Nanobody changes against a Saccharibacillus response regulator

The target was a response regulator from Saccharibacillus, possibly a single domain of it: MPEQPLQVLYVEDDRSSMLLMRHIFRKKLPGIELLEAATAEEGVAIARSTFPALILTDIYLPGLDGFAMIQKMREYPETRNIPLWAVSASVMKADLDKGEQAGFERYIRKPISTRVLVALLEERLGSKKETGNEI

The starting binder was a nanobody, numbered sequentially along its chain: DVQLVESGGGVVQPGGSLRLSCVASGYTVSGNVVGWYRQAPGKEREKVAHILNRGSTVYADSAKGRFTISRDESKNTVYLQMNSLRPEDTAAYYCRALRISSLDDYWGQGTLVTVSS

Predicted complex (target, then binder):
Amino acid sequence: MPEQPLQVLYVEDDRSSMLLMRHIFRKKLPGIELLEAATAEEGVAIARSTFPALILTDIYLPGLDGFAMIQKMREYPETRNIPLWAVSASVMKADLDKGEQAGFERYIRKPISTRVLVALLEERLGSKKETGNEI
Amino acid sequence: DVQLVESGGGVVQPGGSLRLSCVASGYTVSGNVVGWYRQAPGKEREKVAHILNRGSTVYADSAKGRFTISRDESKNTVYLQMNSLRPEDTAAYYCRALRISSLDDYWGQGTLVTVSS
């Protein structure tokens, strides 16, 4: 059971997309703190410092892209095991195959559906521990 | 040549306040990620508070409402204002800086905070 607040890092260079995500977390996921980065480098630095429970990253970023980002994350012990979800306008099979080999846990299709995203995040991060059943 | 020098630790009574400082040289605190960690005897080092490159702040649950991280760019310094201190806040406090462009990280030597009656 975590003693720290649940934090999700979103790496996205588009301001409108970031404002939407901020709105979704504020309105629908108040128990989860959103951390924001505009570049992959910024995202790696923030993740290494704050240890978020999950990272959402746009694949297409200026400079290092989302694939380079996950490779970099795996180089550091602090971030090696943090799950990453890719956010992409394209879900072509070749992109999905490349992402799976790179280690992305999941793909989120743009435009982001608030209902779908909230459900996925709650399933991944908001599931309650079933302590009574194990003891 | 990057150097982080912490100061402001000491012994205080429960309910007291301390202000920790982390003065950086060879490293610009604005535009990068800087934070405070602490390690109590026999415990794992844990995050306390961070100020991110764009100025937003992140706090551990144990620090929320009691601690404030801030940055003074003119002095190249990051502060941790700690209020309402409790015995469980007793630890060595470390400043950590991450340079975004290189992802190099730097640690200070630590400053000791003891909260006891």

All structures here were computed, and every statement about binding is a prediction from a modelled interface, not a measurement.

Step 1. The changes were V58Y in the binder's CDR2 and L98Y in CDR3. V58 had packed against the target's strand residue L35, and L98 against its helical residues A45 and R48. In the computational screen, the pair was predicted to weaken binding greatly, and the starting design remained the running best. No reliable pose emerged. Either tyrosine might have been too large or too polar for a site that had held an aliphatic side chain.

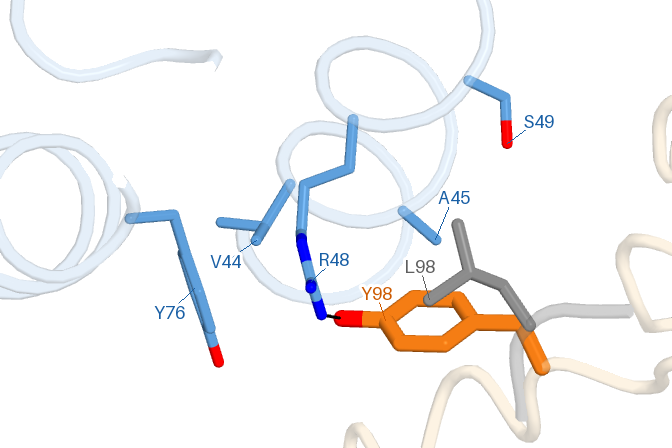
L98Y beside target residues V44, A45, R48, S49 and Y76, with the old side chain gray, the new one orange and the target's residues blue. These views use one predicted model apiece and draw its polar contacts as dashes; only those that persist from model to model count as bonds in the text.

Step 2. R54Y in CDR2 came with L103I in CDR3. R54 had formed a salt bridge with the target's E42, while L103 had rested on V44, A45, K72 and Y76, its backbone hydrogen-bonded to R48. This form of the binder was predicted to grip about as tightly, and was not adopted. Y54 lay against target E36 and hydrogen-bonded to its backbone, I103 touched E41, V44 and K72, and the binder's H50 gained a hydrogen bond to S49. Either the salt bridge mattered little or the new contacts offset the losses.

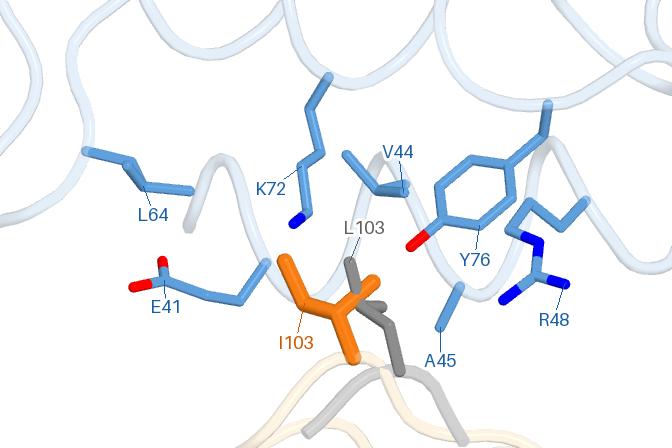
L103I among target residues E41, V44, A45, R48, K72 and Y76.

Step 3. V33R replaced a CDR1 valine that sat on target A45, and L103P replaced the leucine lying across V44, A45, K72 and Y76. With these changes, the complex was expected to form far less readily, and both were dropped. The binder could not be placed with confidence. Arginine may have crowded a long, charged chain against the helix, or proline may have distorted CDR3.

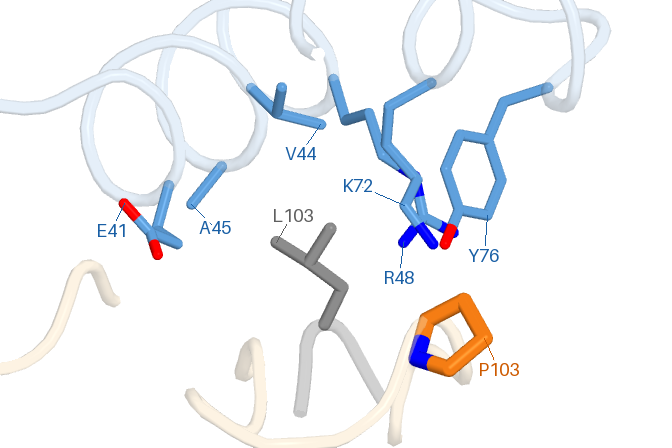
L103P, laid onto the earlier design's pose, near target residues V44, A45, R48, K72 and Y76.

Step 4. Next came V58S, at the contact with target L35, and I100L, where CDR3 lay against E41 and E42. The pair worsened predicted binding severely, leaving the running best as it was. With no trustworthy pose, the cause stayed open. Serine would give up nonpolar contact with L35, while leucine, though the same size as isoleucine, branches differently and might fit the helix less well.

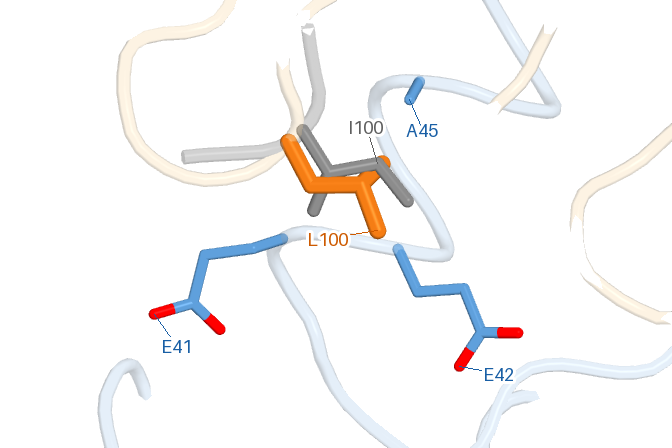
I100L with target residues E41, E42 and A45.

Step 5. L52A shortened the CDR2 side chain that packed against target I46, and L98W enlarged the one over A45 and R48. The screen predicted much weaker binding, and neither was kept. The model settled on no convincing arrangement. Alanine could have left I46 uncovered, or the broad indole could have held the binder off the helix.

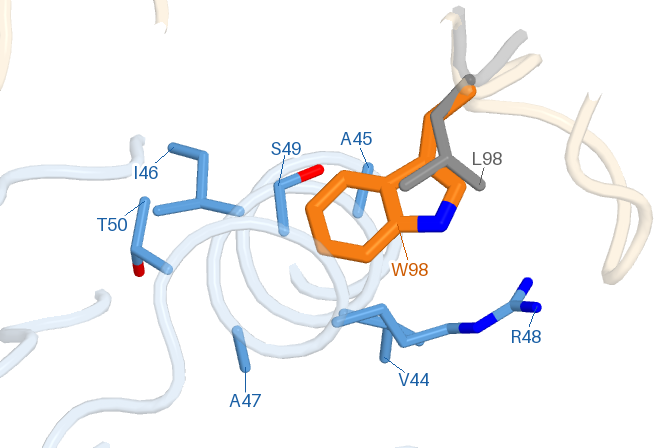
L98W, superimposed on the earlier design's pose, with target residues including A45, R48 and S49.

Step 6. V33Y and L52Y put tyrosines in place of the side chains touching A45 and I46, neighbours on the target helix. The double-tyrosine form was predicted to hold the target far less tightly and was set aside. Its pose was uncertain, plausibly because this closely packed patch lacked room for one or both rings.

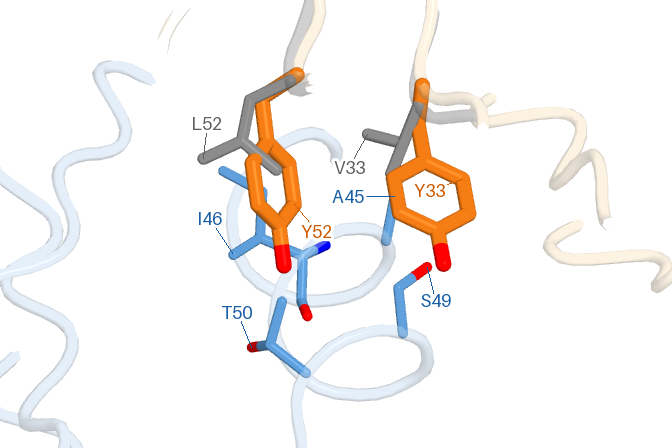
L52Y and V33Y, laid onto the earlier design's pose, facing target residues A45, I46, S49 and T50.

Step 7. N53F in CDR2 was paired with L103R. N53 had touched and hydrogen-bonded to target E42, and L103 had occupied the patch around V44 and K72. The complex was predicted to form much less readily, so the starting design stayed the running best. No dependable pose was found. Phenylalanine cannot donate a side-chain hydrogen bond to E42, and arginine would bring positive charge near the target's K72 and R48; either could have been responsible.

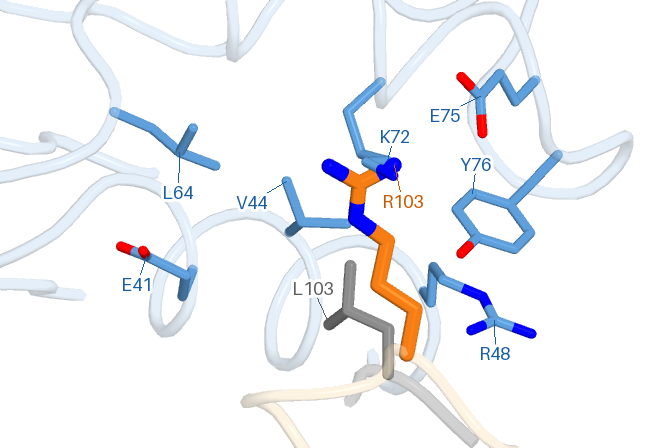
L103R, superimposed on the earlier design's pose, near target residues E41, V44, R48, K72 and Y76.

Step 8. V34Q changed a CDR1 residue with no steady target contact, and R54S replaced the arginine paired with target E42. Together they improved predicted binding and were carried forward as the running best. Neither Q34 nor S54 touched the target consistently, so the contacts did not explain the gain, and an effect on loop conformation was only a possibility. As step 2 had hinted, the salt bridge appeared dispensable, perhaps because an exposed ion pair competes with water.

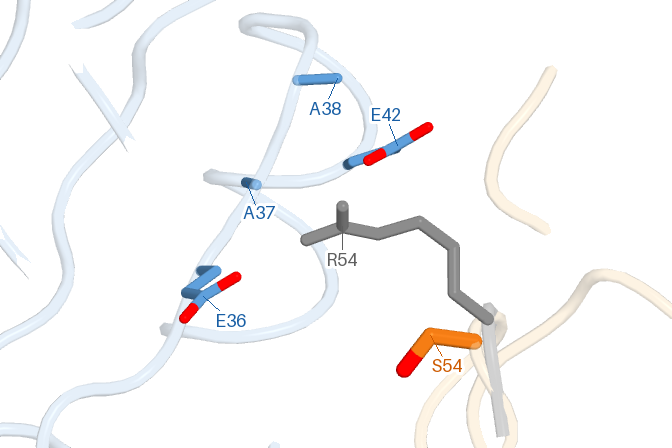
R54S near target residues E36, A37, A38 and E42.

Step 9. V33Y was tried again, now with N53K. In the running best, V33 only brushed target A45, I46 and S49, and N53 still hydrogen-bonded to E42. The screen predicted a large loss of binding, and the pair was discarded. There was no reliable pose to inspect. Lysine complements glutamate in charge but may have been too long here, and position 33 had now been enlarged in three poorly performing variants, which suggested limited space.

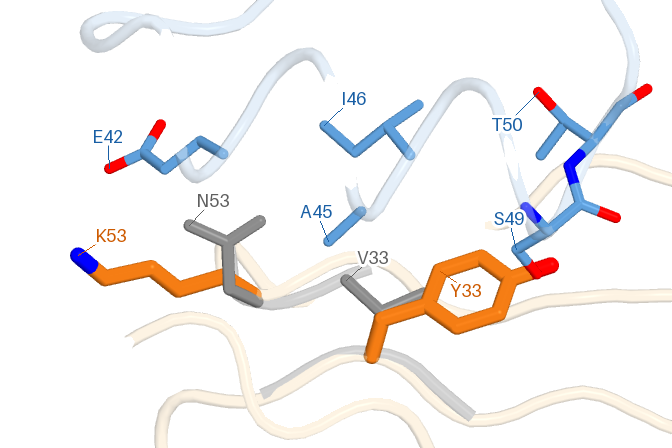
N53K and V33Y, laid onto the earlier design's pose, with target residues E42, A45, I46 and S49.

Step 10. Y59W in CDR2 came with D105S in CDR3. Y59 had grazed the target's P5 and Q7, while D105 had packed against and salt-bridged R48, close to the like-charged E78. This form was predicted to grip more tightly and became the running best. W59 made the same faint contacts as tyrosine, and S105 hardly reached R48. Relieving repulsion from E78 may have outweighed the lost salt bridge, although the tryptophan's share was not separated.

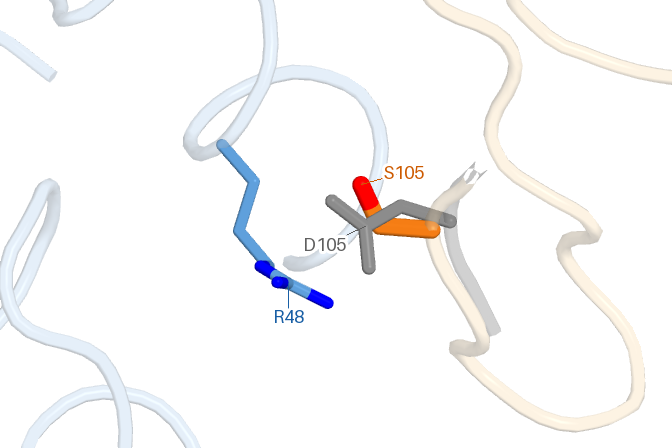
D105S beside target R48.

Step 11. W59Y restored the tyrosine at the light contact with target P5 and Q7, and L98F replaced the leucine lying on A45, R48 and S49. The complex was expected to form more readily, and this design took over as the running best. Y59 again only grazed the target, and F98 covered the same residues as leucine. The binder's S105 gained a hydrogen bond to R48, while its R96 lost one to that residue's backbone. A flat ring may have covered the helix better, making L98F the likelier contributor. If so, the variants in steps 1 and 5 had suffered either from their partner changes or from the extra size and polarity of tyrosine and tryptophan.

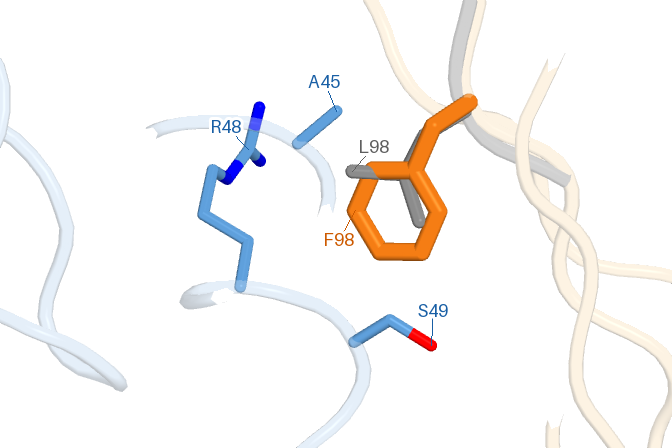
L98F with target residues A45, R48 and S49.

Step 12. H50Y and Y59H both lay in CDR2. H50 had hydrogen-bonded to the backbone and side chain of target S49 and packed against T50, whereas Y59 had scarcely touched P5 and Q7. The pair sharply worsened predicted binding and was not retained. No pose was convincing. Position 50 was the stronger suspect, since a longer ring could disturb its close polar contacts.

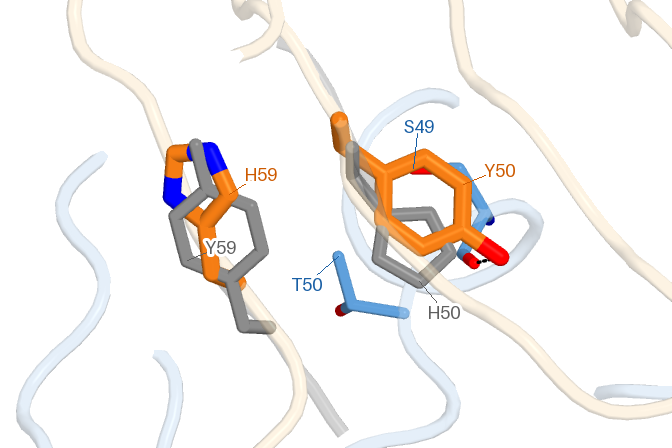
H50Y and Y59H with target residues S49 and T50.

Step 13. H50S and Y59F changed the same two residues, one bonded to target S49 and the other skimming P5 and Q7. The screen predicted essentially unchanged binding, and the running best stood. S50 kept both hydrogen bonds to S49 but no longer packed against T50, which the binder's V58 now touched. F59 remained peripheral, and the binder's framework K47 lost its packing against Q4. Position 50 seemed to need a compact hydrogen-bonding group more than a ring.

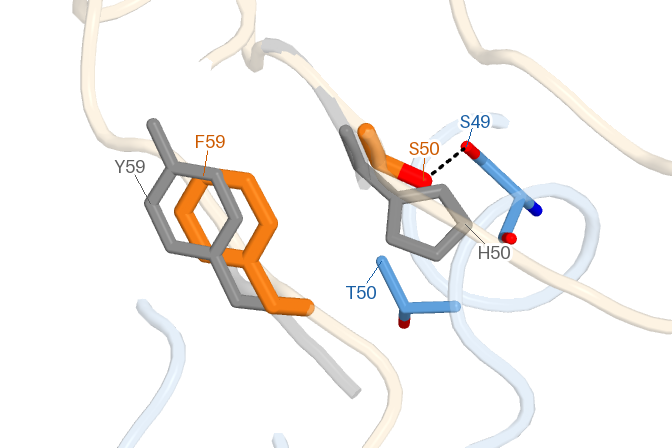
H50S and Y59F alongside target residues S49 and T50.

Step 14. L52Y, at the contact with target I46, was combined with L103V. L103 now lay against E41, V44 and K72 and still hydrogen-bonded to R48 through its backbone. This form was predicted to grip far less tightly and was dropped. Its placement was unreliable. Tyrosine at 52 had also featured in step 6, making crowding at I46 plausible, but valine might equally have been too short to fill the site at 103.

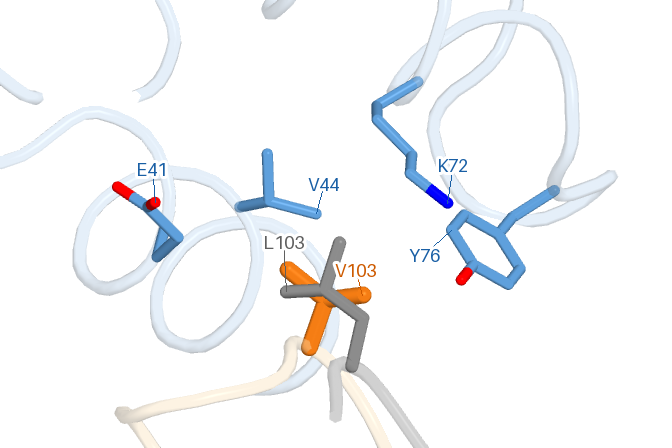
L103V among target residues E41, V44, K72 and Y76.

Step 15. V33F enlarged the valine on target A45, and S105D put aspartate back in place of the serine hydrogen-bonded to R48. The complex was expected to form far less readily, and neither change was carried forward. The model gave no secure pose. Aspartate may have renewed the repulsion from E78, but earlier designs had docked with it, so bulk at 33 was the likelier main cause.

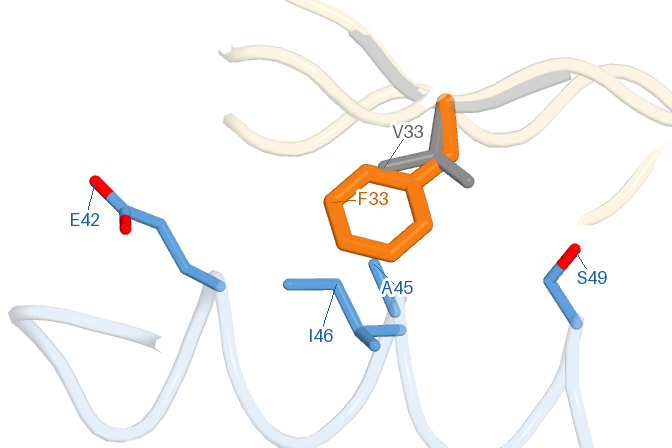
V33F, superimposed on the earlier design's pose, facing target residues E42, A45, I46 and S49.

Step 16. T57I changed a CDR2 residue that just brushed target E33. R96I replaced a CDR3 arginine that salt-bridged E78 while sitting near the like-charged R48. The pair made predicted binding much worse, and the running best was unchanged. No credible pose resulted. Losing the partner for E78 may have cost more than easing the repulsion from R48 returned, though T57I could not be cleared.

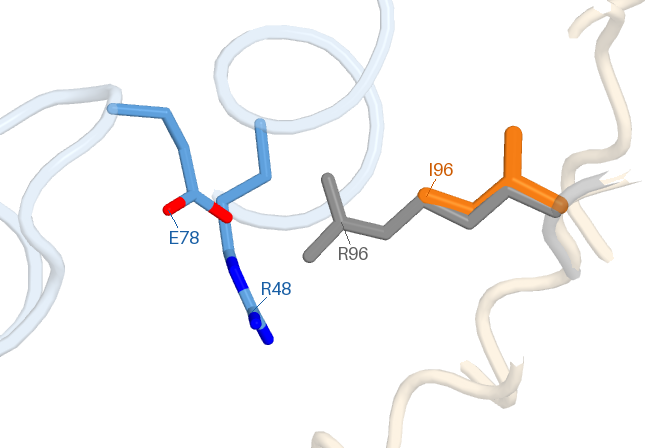
R96I, laid onto the earlier design's pose, with target residues R48 and E78.

Step 17. F98Q replaced the ring over target A45, R48 and S49, and L103W replaced the leucine against E41, V44 and K72. The screen predicted far weaker binding, and both were rejected. The pose was again uncertain. Glutamine would offer less nonpolar surface to the helix, and tryptophan might overfill a site that had accepted leucine and isoleucine.

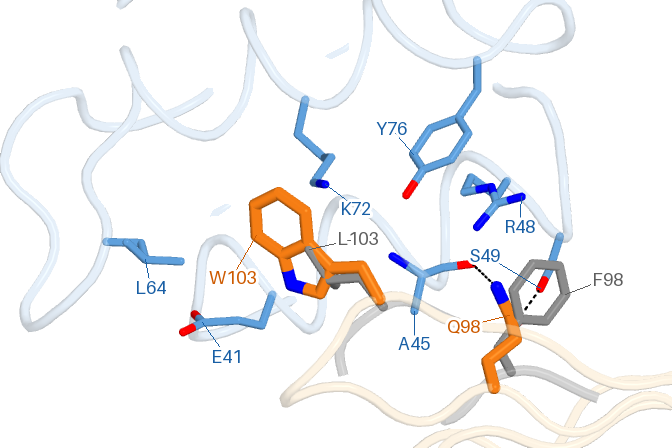
L103W and F98Q with target residues E41, A45, R48, S49, K72 and Y76.

The best design overall came from step 11 and carried V34Q, R54S, L98F and D105S. It had a confidently modelled interface and was predicted to bind far better than the starting design.

Its sequence was: DVQLVESGGGVVQPGGSLRLSCVASGYTVSGNVQGWYRQAPGKEREKVAHILNSGSTVYADSAKGRFTISRDESKNTVYLQMNSLRPEDTAAYYCRAFRISSLDSYWGQGTLVTVSS

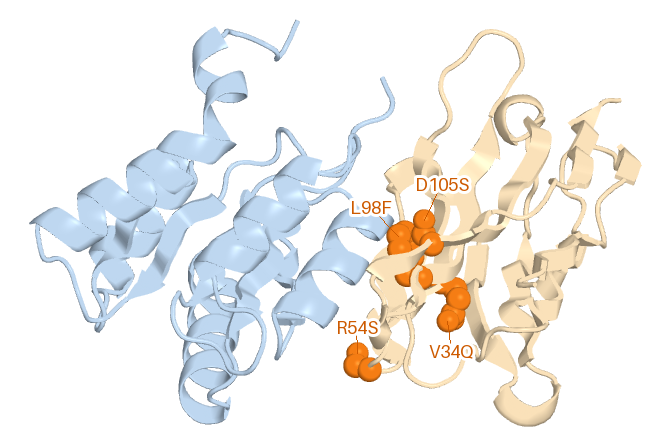
The whole final complex, with the target pale blue, the binder pale orange and the side chains that differ from the start as orange spheres.

The predictions favored close, mostly nonpolar coverage of the target helix from E41 to T50. On the binder, that meant a small valine at 33 over A45, leucine at 52 on I46, phenylalanine at 98 across A45, R48 and S49, isoleucine at 100 against E41 and E42, and leucine or isoleucine at 103 by V44 and K72. V58 added a nonpolar contact with the target's L35.

Around this core, the favored designs kept N53 bonded to target E42, histidine at 50 bonded to S49 (serine did about as well), R96 paired with E78, and a neutral serine at 105 beside R48. The framework residues Y37, K47 and D61, never varied, engaged the target's S49, T50, F51, Q4, P5 and Q7. Binder position 54 needed no salt bridge, and 59 accepted tyrosine, phenylalanine or tryptophan.

The predictions argued against bulk at binder position 33, tyrosine at 50 or 52, departures from leucine's size and character at 103, loss of the partners for E42 at 53 and E78 at 96, and probably negative charge near E78. Because every change was made in a pair, these preferences remained inferences, best supported where a pattern recurred, as it did at position 33.